Student: One lysine stands out at this site, a lone positive charge among acidic and greasy side chains. What protein is it on?

Tutor: An Amphi-Trp domain-containing protein from [Candida] subhashii. The structures and outcomes we discuss are all computer predictions, with no laboratory measurement behind them.

Student: Here is the target: MSQKESFELTIKADSSMGDVKELMENVLDLGGTIIEQTPEHNSLEIRLPRGKINDLDVSHVEHLQYVDDSKGETTTW

And the starting antibody Fv: VH: EVQLQESGPGLVKPSQSLSLTCTVTGYSITDGEFWNWLRQLPGNKLEWMGYIFYPVFTTYNPSLKRRISITRDTSKNQFFLQLNSVTTEDTATYYCARDISRRRDDDNYWGQGTSVTVSS VL: DIQMTQTTSSLSASLGDRVTISCRASQDVKNLVNWYQQKPDGTVKLLIYYASKLHSGVPSRFSGSGSGTDYSLTISNLDQDDIATYFCQQDGRSRYTFGGGTKLEIK

Here is the predicted structure of the unmutated complex.
């Protein structure tokens, strides 16, 4: 396994709980993990294997931002 | 086959805490699924209470947020409901369930339900 | 958040009948409606997901339809095993919500 990448997702305001659930399931299916969920801010922090962000279904994501992992809890590699 | 079974006391006094256990067989609760508590109030009123998702992320119904806690014990393959400061309005049949909202054809399992009465 | 209304709380029909149970959402839910069957013993099973898709193992005499705010469950060729309470359910932004249920009895 090569390096993992972390992202902060801002979820579209009209998203349902089912939309968020499917997004979280898609992260797991891609070999990722959920780092933080902040429903009050419509945000989700995820970690994915390098390059897998391109396979994520972002139809319910308003904004996606790469997170600097140098201070993260886990860096594989 | 996946099975869920609720257990706990059937009678709780007002102002005390209600504690229930869901025992899961045939599937590991660590495998990334959504593990829910629901209740059926008088008049067929189904209410979703909250879920726990791997590893310990919880989401609660806002109407219960200050009173509810959902936790798990992976060594026993169980997850738990705690509802604090109960009143007679918390009298219901309580269910645990896996994956209650689906957009795809996938496994959906409910426990058989356990009746809880809140009374002096 | 979104309210789900099942205006018919109980329904009586004969074996072999076709019945339709209605559910109305307080706003457009974009076909994100599920239907559940609760048997008299309390057992709950999914019937229909995404408004119209049949869950695996459910008889084809169950069907769902609707769009926008108006959804329905149709049961054809009513059978004794169909005695149950039927609930619609949808996702909200902060909670899952259910209709009030429709109890089906066979006379």
């Amino acid at each position: 396994m090569s390096q993992k990448e972390s992202f902060e997702l801002t979820i579209k305001a009209d998203s349902s709980m089912g939309d968020v659930k499917e997004l979280m399931e898609n992260v797991l299916d891609l070999g990722g993990t959920i780092i933080e969920q902040t429903p009050e801010h419509n945000s989700l922090e995820i970690r994915l294997p390098r390059g897998k962000i391109n396979d994520l279904d972002v139809s319910h994501v308003e904004h996606l931002q790469y997170v600097d992992d140098s201070k993260g809890e886990t860096t594989t590699w | 086959e996946v099975q869920l079974q609720e257990s706990g006391p059937g009678l709780v006094k007002p102002s005390q805490s209600l504690s229930l256990t869901c025992t899961v067989t045939g599937y590991s609760i660590t495998d990334g699924e959504f593990w829910n508590w629901l209740r059926q109030l008088p008049g067929n009123k189904l209410e979703w209470m909250g879920y726990i998702f791997y590893p310990v992320f919880t989401t609660y119904n806002p109407s219960l947020k200050r009173r509810i806690s959902i936790t798990r014990d992976t060594s026993k393959n169980q997850f738990f409901l705690q509802l604090n400061s109960v009143t007679t309005e918390d009298t219901a049949t309580y269910y645990c369930a896996r994956d209650i909202s689906r957009r795809r054809d996938d496994d959906n399992y409910w426990g058989q339900g356990t009746s809880v009465t809140v009374s002096s | 958040d979104i309210q789900m209304t099942q205006t018919t709380s109980s329904l009586s029909a004969s074996l072999g009948d076709r019945v339709t149970i209605s559910c109305r959402a307080s706003q457009d839910v974009k076909n994100l409606v599920n239907w559940y069957q609760q048997k008299p013993d309390g057992t709950v099973k999914l019937l229909i997901y995404y408004a119209s898709k049949l869950h695996s193992g459910v008889p084809s005499r169950f069907s769902g339809s609707g769009s926008g705010t108006d959804y329905s469950l149709t049961i054809s060729n009513l059978d004794q095993d169909d005695i149950a309470t039927y609930f619609c359910q949808q996702d909200g932004r902060s909670r899952y919500t259910f209709g009030g249920g429709t109890k089906l009895e066979i006379k």

Tutor: Numbering is sequential along each chain. Antibody residues carry VH or VL, and the rest are the target's. That lysine, Lys21, lies in the helical stretch from Met17 to Asp29, between a loop and a strand.

Student: Consider VL Asp91→Thr and VL Arg93→Phe in CDR-L3. The aspartate hydrogen-bonds to Gly18's backbone, and the arginine rests against Asp14. Does predicted binding rise, fall or hold?

Tutor: It falls sharply, and no reliable complex emerges. Losing the aspartate's hydrogen bond may matter, but either mutation could be responsible.

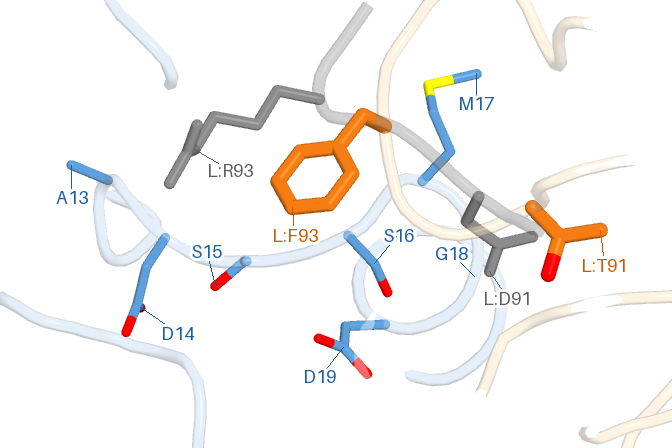
VL Asp91→Thr and VL Arg93→Phe near Asp14 and Gly18, with old side chains gray, new ones orange and target residues blue. The close-ups each come from a single predicted structure, whose polar contacts are dashed; the discussion ignores those that don't recur across predictions.

Student: Determine whether predicted binding rises after VH Tyr51→Pro and VH Asp99→Asn. The tyrosine lies against Met17, and the aspartate forms a salt bridge with Lys21.

Tutor: No, it stays about flat, so we keep the starting design. The proline only grazes Met17, and the asparagine hydrogen-bonds to Lys21. VH Glu33 picks up a salt bridge to that lysine, perhaps compensating.

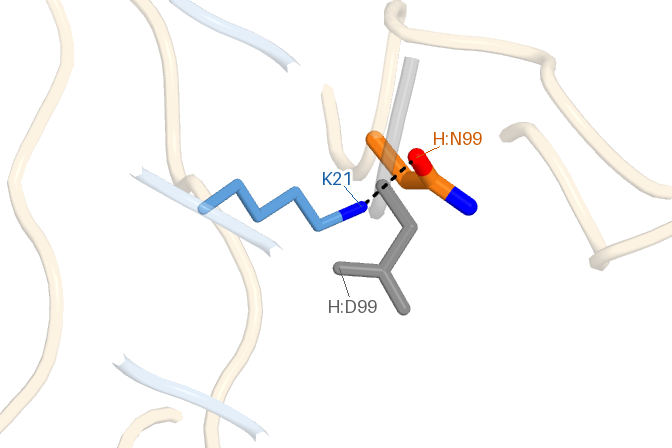
VH Asp99→Asn beside Lys21.

Student: I'm curious whether VH Arg102→Tyr, VL Asp91→Thr and VL Gly92→Met give a firmer predicted hold. The arginine skims Glu25, the aspartate bonds to Gly18, and the glycine pairs backbone to backbone with Met17.

Tutor: No, a far weaker one, without a dependable pose. Both setbacks share VL Thr91, making it a suspect, though it never appears alone.

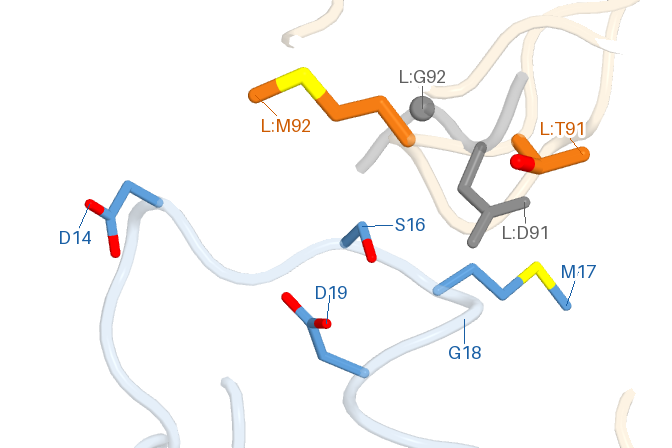
VL Asp91→Thr and VL Gly92→Met near Met17 and Gly18.

Student: Take VH Arg104→Asn, VL Ser94→Gly and VL Tyr96→Phe. The arginine brushes Glu22, the serine brushes Met17, and the tyrosine presses on Met17. Which way does predicted binding move?

Tutor: It hardly moves, and the starting design stays. The asparagine finds no lasting partner, while the phenylalanine still covers Met17. The backbone bond to Met17 passes from VL Gly92 to VL Gly94, apparently an even trade.

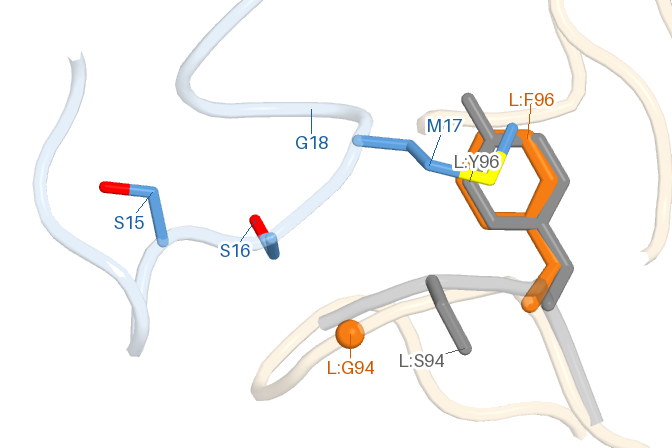
VL Ser94→Gly and VL Tyr96→Phe around Met17, with the old binder laid onto the new pose.

Student: Does predicted binding rise after VH Phe53→Leu, VL Leu32→Trp and VL Asp91→Glu? The phenylalanine covers Met24 and Leu28, the leucine just reaches Ser16 and Asp19, and the aspartate bonds to Gly18.

Tutor: Yes, it rises, making this the best design so far. VH Leu53 keeps both hydrophobic contacts. VL Trp32 spreads over Ser16, Gly18, Asp19 and Glu22, hydrogen-bonding to Ser16 and Asp19. VL Glu91 forms backbone bonds with Met17 and Gly18, plus a salt bridge to Lys21. The broader ring and longer acid plausibly both help.

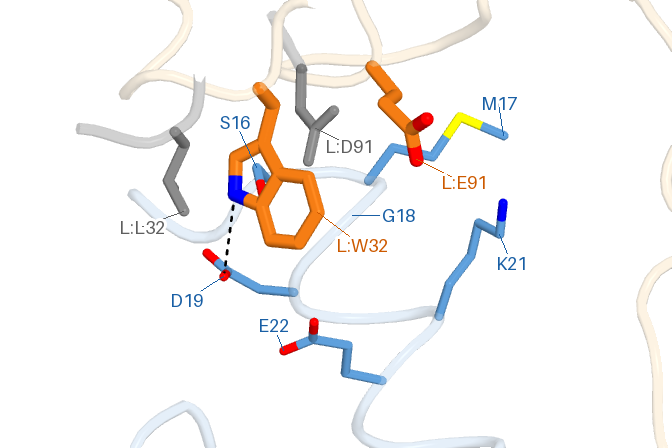
VL Leu32→Trp and VL Asp91→Glu among Ser16, Gly18, Asp19, Lys21 and Glu22.

Student: Would VH Phe57→Trp, VH Ser101→Ala and VH Arg104→Gly be expected to hold more firmly? The phenylalanine now meets Met24, Ile34 and Gln37. The serine hydrogen-bonds to Glu25, and the arginine lies along Glu25 and pairs with Asp29.

Tutor: No, much less firmly, with no trustworthy pose. Two polar links are removed and the larger ring may crowd the strand, but I cannot separate those effects.

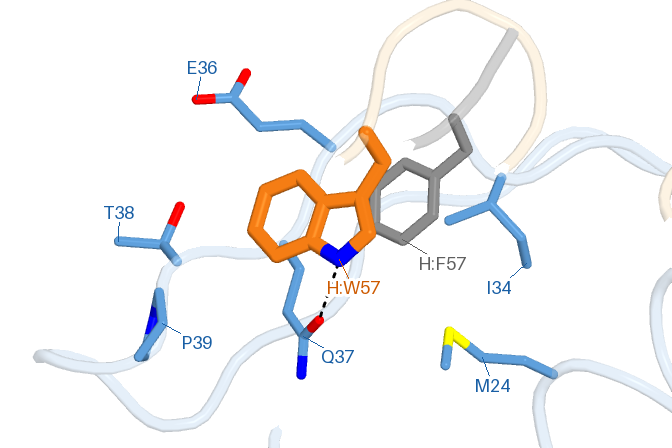
VH Phe57→Trp near Met24, Ile34, Glu36 and Gln37.

Student: Consider VH Phe34→Asn and VH Tyr54→Phe. The phenylalanine sits against Lys21, Met24 and Glu25, while the tyrosine grazes Leu28. What happens to predicted binding?

Tutor: It drops steeply, and the binder has no convincing placement. I suspect VH Asn34, since a small amide cannot replace a ring covering the middle of the helix.

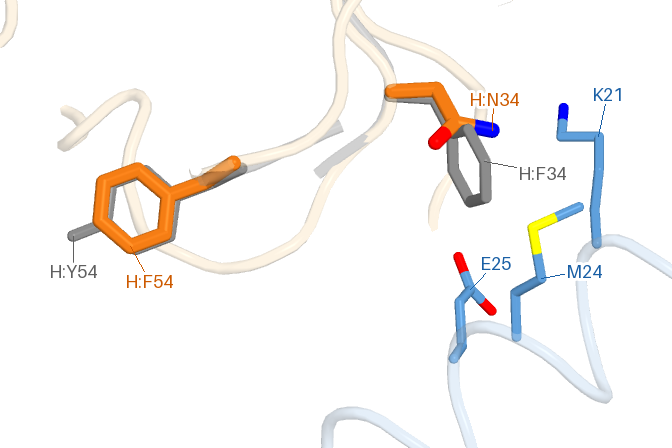
VH Phe34→Asn and VH Tyr54→Phe, laid onto the earlier design's pose, with Lys21, Met24 and Glu25.

Student: Determine whether predicted binding rises with VH Glu33→Phe and VL Tyr96→Ser. The glutamate is close to the like-charged Glu25. The tyrosine leans on Met17 and Lys21, hydrogen-bonding to the latter.

Tutor: Yes, it rises, and both mutations carry forward. VH Phe33 settles against Glu25 and Leu28, while VL Ser96 scarcely reaches Met17. Exchanging repulsion for packing is the likely gain, and the tyrosine seems dispensable here.

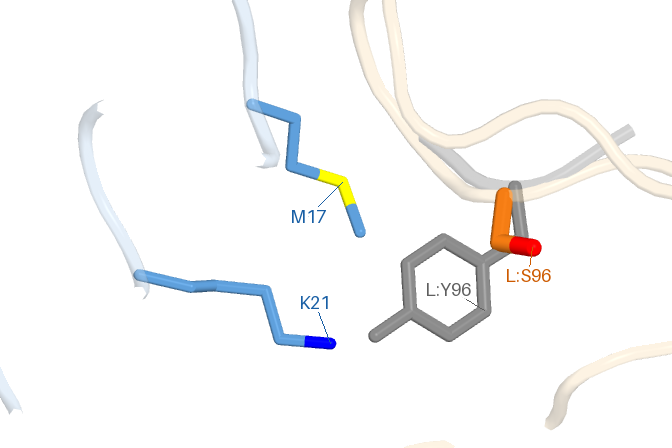
VL Tyr96→Ser beside Met17 and Lys21.

Student: I wonder whether VH Arg104→Lys, VL Trp32→Leu and VL Glu91→Thr tighten the predicted grip. The arginine pairs with Asp29, and the tryptophan spans Ser16 to Glu22. The glutamate holds Lys21 and the backbone of Met17 and Gly18.

Tutor: No, they loosen it greatly, so we discard them. VH Lys104 preserves the salt bridge, but VL Leu32 retains only Gly18, and VL Thr91 merely brushes Met17 and Gly18. That points to the VL losses.

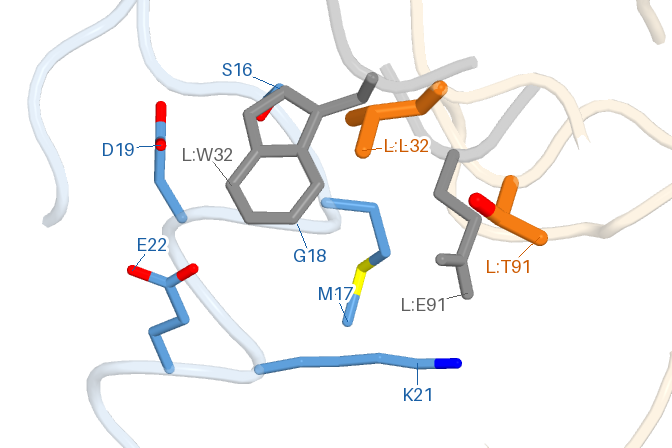
VL Trp32→Leu and VL Glu91→Thr near Ser16, Met17, Gly18, Lys21 and Glu22.

Student: Take VH Phe57→Met, VH Ser101→Arg and VL Ser96→Asp. The phenylalanine contacts Met24, Ile34, Glu36 and Gln37. The VH serine bonds to Glu25, and the VL serine skims Met17. Is predicted binding raised, lowered or preserved?

Tutor: Lowered, so this round is set aside. The methionine keeps the strand contacts, the arginine packs along Glu25 and pairs with Asp29, and the aspartate barely reaches Lys21. However, VH Met57 and VH Leu53 both lose Met24, and VH Arg102 loses its salt bridge to Glu22, which may outweigh the gains.

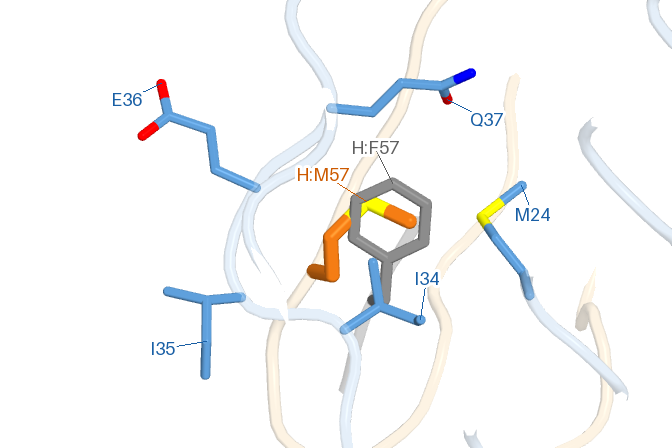
VH Phe57→Met near Met24, Ile34, Glu36 and Gln37.

Student: Does predicted binding rise after VH Phe34→Tyr, VH Arg103→Ala and VL Gly92→Ile? The phenylalanine covers Lys21, Met24 and Glu25. The arginine lies across Glu25 and Asn26 and pairs with Asp29, and the glycine bonds to Met17's backbone.

Tutor: No, it plunges, leaving no credible pose. An added hydroxyl in a snug spot, a lost salt bridge or a bulky branch beside Met17 could each contribute.

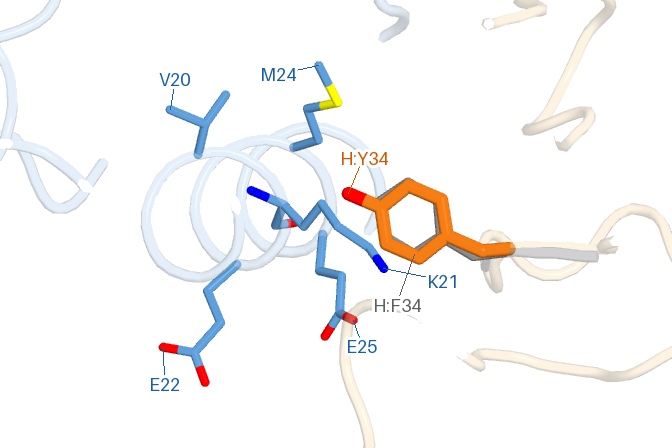
VH Phe34→Tyr, laid onto the earlier design's pose, against Lys21, Met24 and Glu25.

Student: Is the predicted hold firmer with VH Leu53→Asn, VH Ser101→Gly and VL Gly92→Pro? The leucine rests on Met24 and Leu28, the serine bonds to Glu25, and the glycine to Met17.

Tutor: No, it is far weaker, and the pose is again uncertain. Asparagine suits a greasy patch poorly, glycine has no hydroxyl, and proline restricts the backbone. Any of these might explain it.

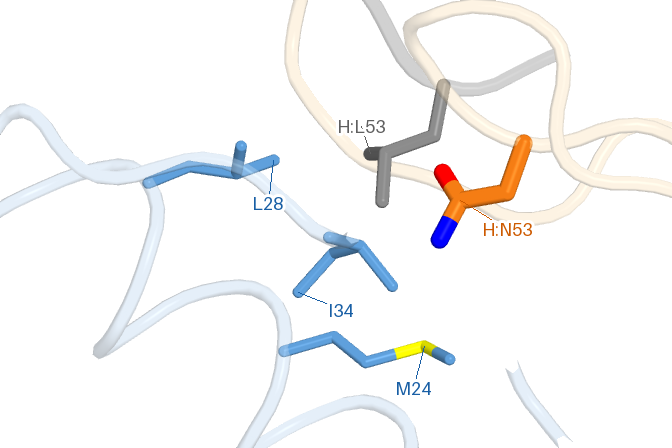
VH Leu53→Asn near Met24, Leu28 and Ile34.

Student: Consider VH Thr59→Ser, VL Gly92→Ser and VL Arg93→Ser. The threonine grazes Gln37, the glycine has its Met17 backbone bond, and the arginine now only brushes Met17. How does predicted binding respond?

Tutor: It rises, and this becomes the best design so far. VL Ser92 keeps the backbone bond and adds a hydrogen bond to Ser16, although VL Trp32 gives up its own. VH Ser59 has no steady contact, and VL Ser93 stays marginal. A small polar residue may suit VL 92, but the contacts don't fully explain the gain.

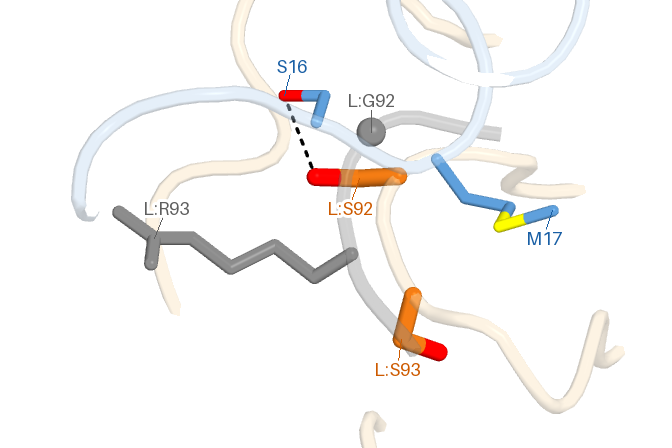
VL Gly92→Ser and VL Arg93→Ser beside Ser16 and Met17.

Student: Determine whether predicted binding rises after VH Leu53→Asn and VH Ser101→Pro. Their partners are still Met24 and Leu28 for the leucine, and Glu25 for the serine.

Tutor: No, it falls a long way, so neither is kept. The asparagine makes no lasting contact, the proline hardly meets Glu25, and VH Arg102 lets go of Glu22. Lost packing and lost polar links probably add up.

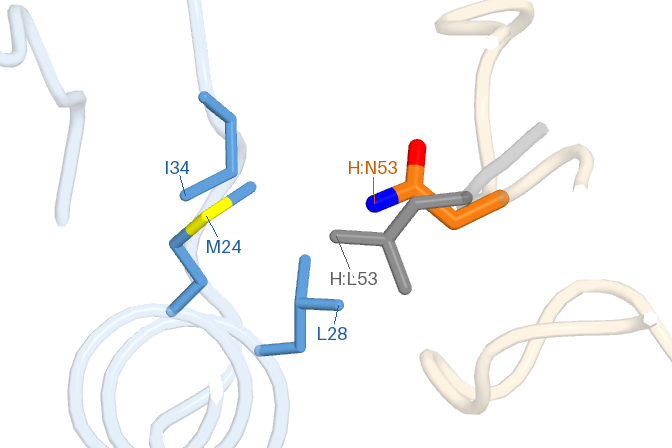
VH Leu53→Asn with Met24, Leu28 and Ile34.

Student: I'm curious whether VH Tyr54→Phe, VH Arg104→Asp and VL Glu91→Arg leave a firmer predicted hold. The tyrosine skims Leu28, the arginine pairs with Asp29, and the glutamate engages Lys21 and Gly18's backbone.

Tutor: No, a weaker one. VH Phe54 still skims Leu28, and VH Asp104 loses Asp29. VL Arg91 keeps the backbone bond but puts positive charge beside Lys21, which also loses VH Asp99. The charge reversals are the likely cause.

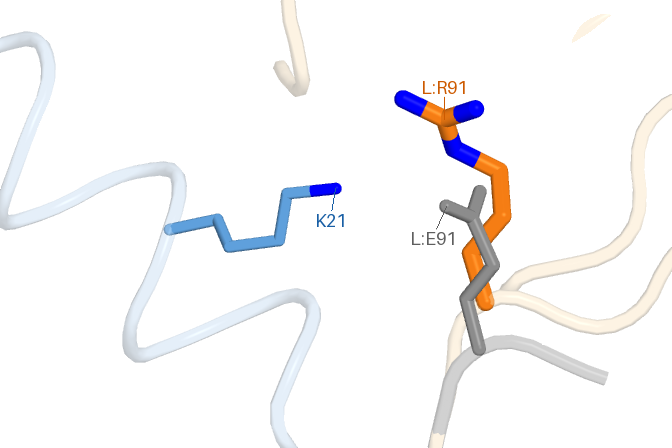
VL Glu91→Arg beside Lys21.

Student: Which design comes out best overall?

Tutor: The one combining VH Phe33, Leu53 and Ser59 with VL Trp32, Glu91, Ser92, Ser93 and Ser96. It has a confidently modelled interface and is predicted to bind far better than the start: VH: EVQLQESGPGLVKPSQSLSLTCTVTGYSITDGFFWNWLRQLPGNKLEWMGYILYPVFTSYNPSLKRRISITRDTSKNQFFLQLNSVTTEDTATYYCARDISRRRDDDNYWGQGTSVTVSS VL: DIQMTQTTSSLSASLGDRVTISCRASQDVKNWVNWYQQKPDGTVKLLIYYASKLHSGVPSRFSGSGSGTDYSLTISNLDQDDIATYFCQQESSSRSTFGGGTKLEIK

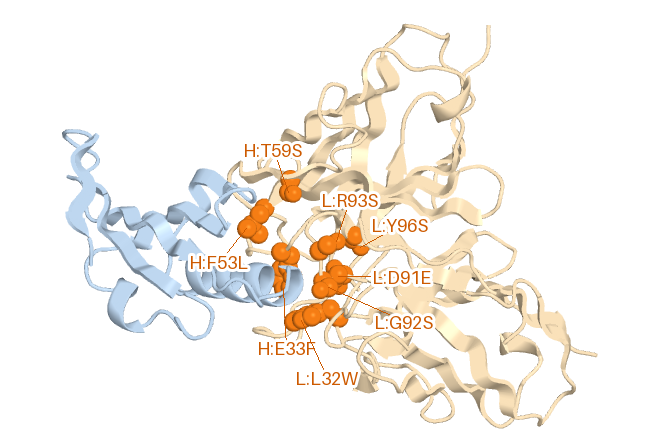
The whole final complex, with the target pale blue, the binder pale orange and side chains that differ from the start as orange spheres.

Student: So what does this target want from a binder?

Tutor: The predictions favor acids around Lys21, at VL Glu91 and VH Asp99, and positive charge facing Glu22 and Asp29, at VH Arg102, Arg103 and Arg104. VH Ser101 supplies a hydroxyl for Glu25.

They favor hydrophobic cover for Met24, Leu28 and the strand around Ile34, from VH Phe34, Leu53 and Phe57. Near Ser16 and Gly18, they favor a broad ring at VL 32 and a small residue at VL 92.

They disfavor threonine or arginine at VL 91, asparagine at VH 34 or 53, acids at VH 33 or 104, bulk or proline at VL 92, and replacing VH Ser101. Because the mutations came in groups, each preference remains an inference.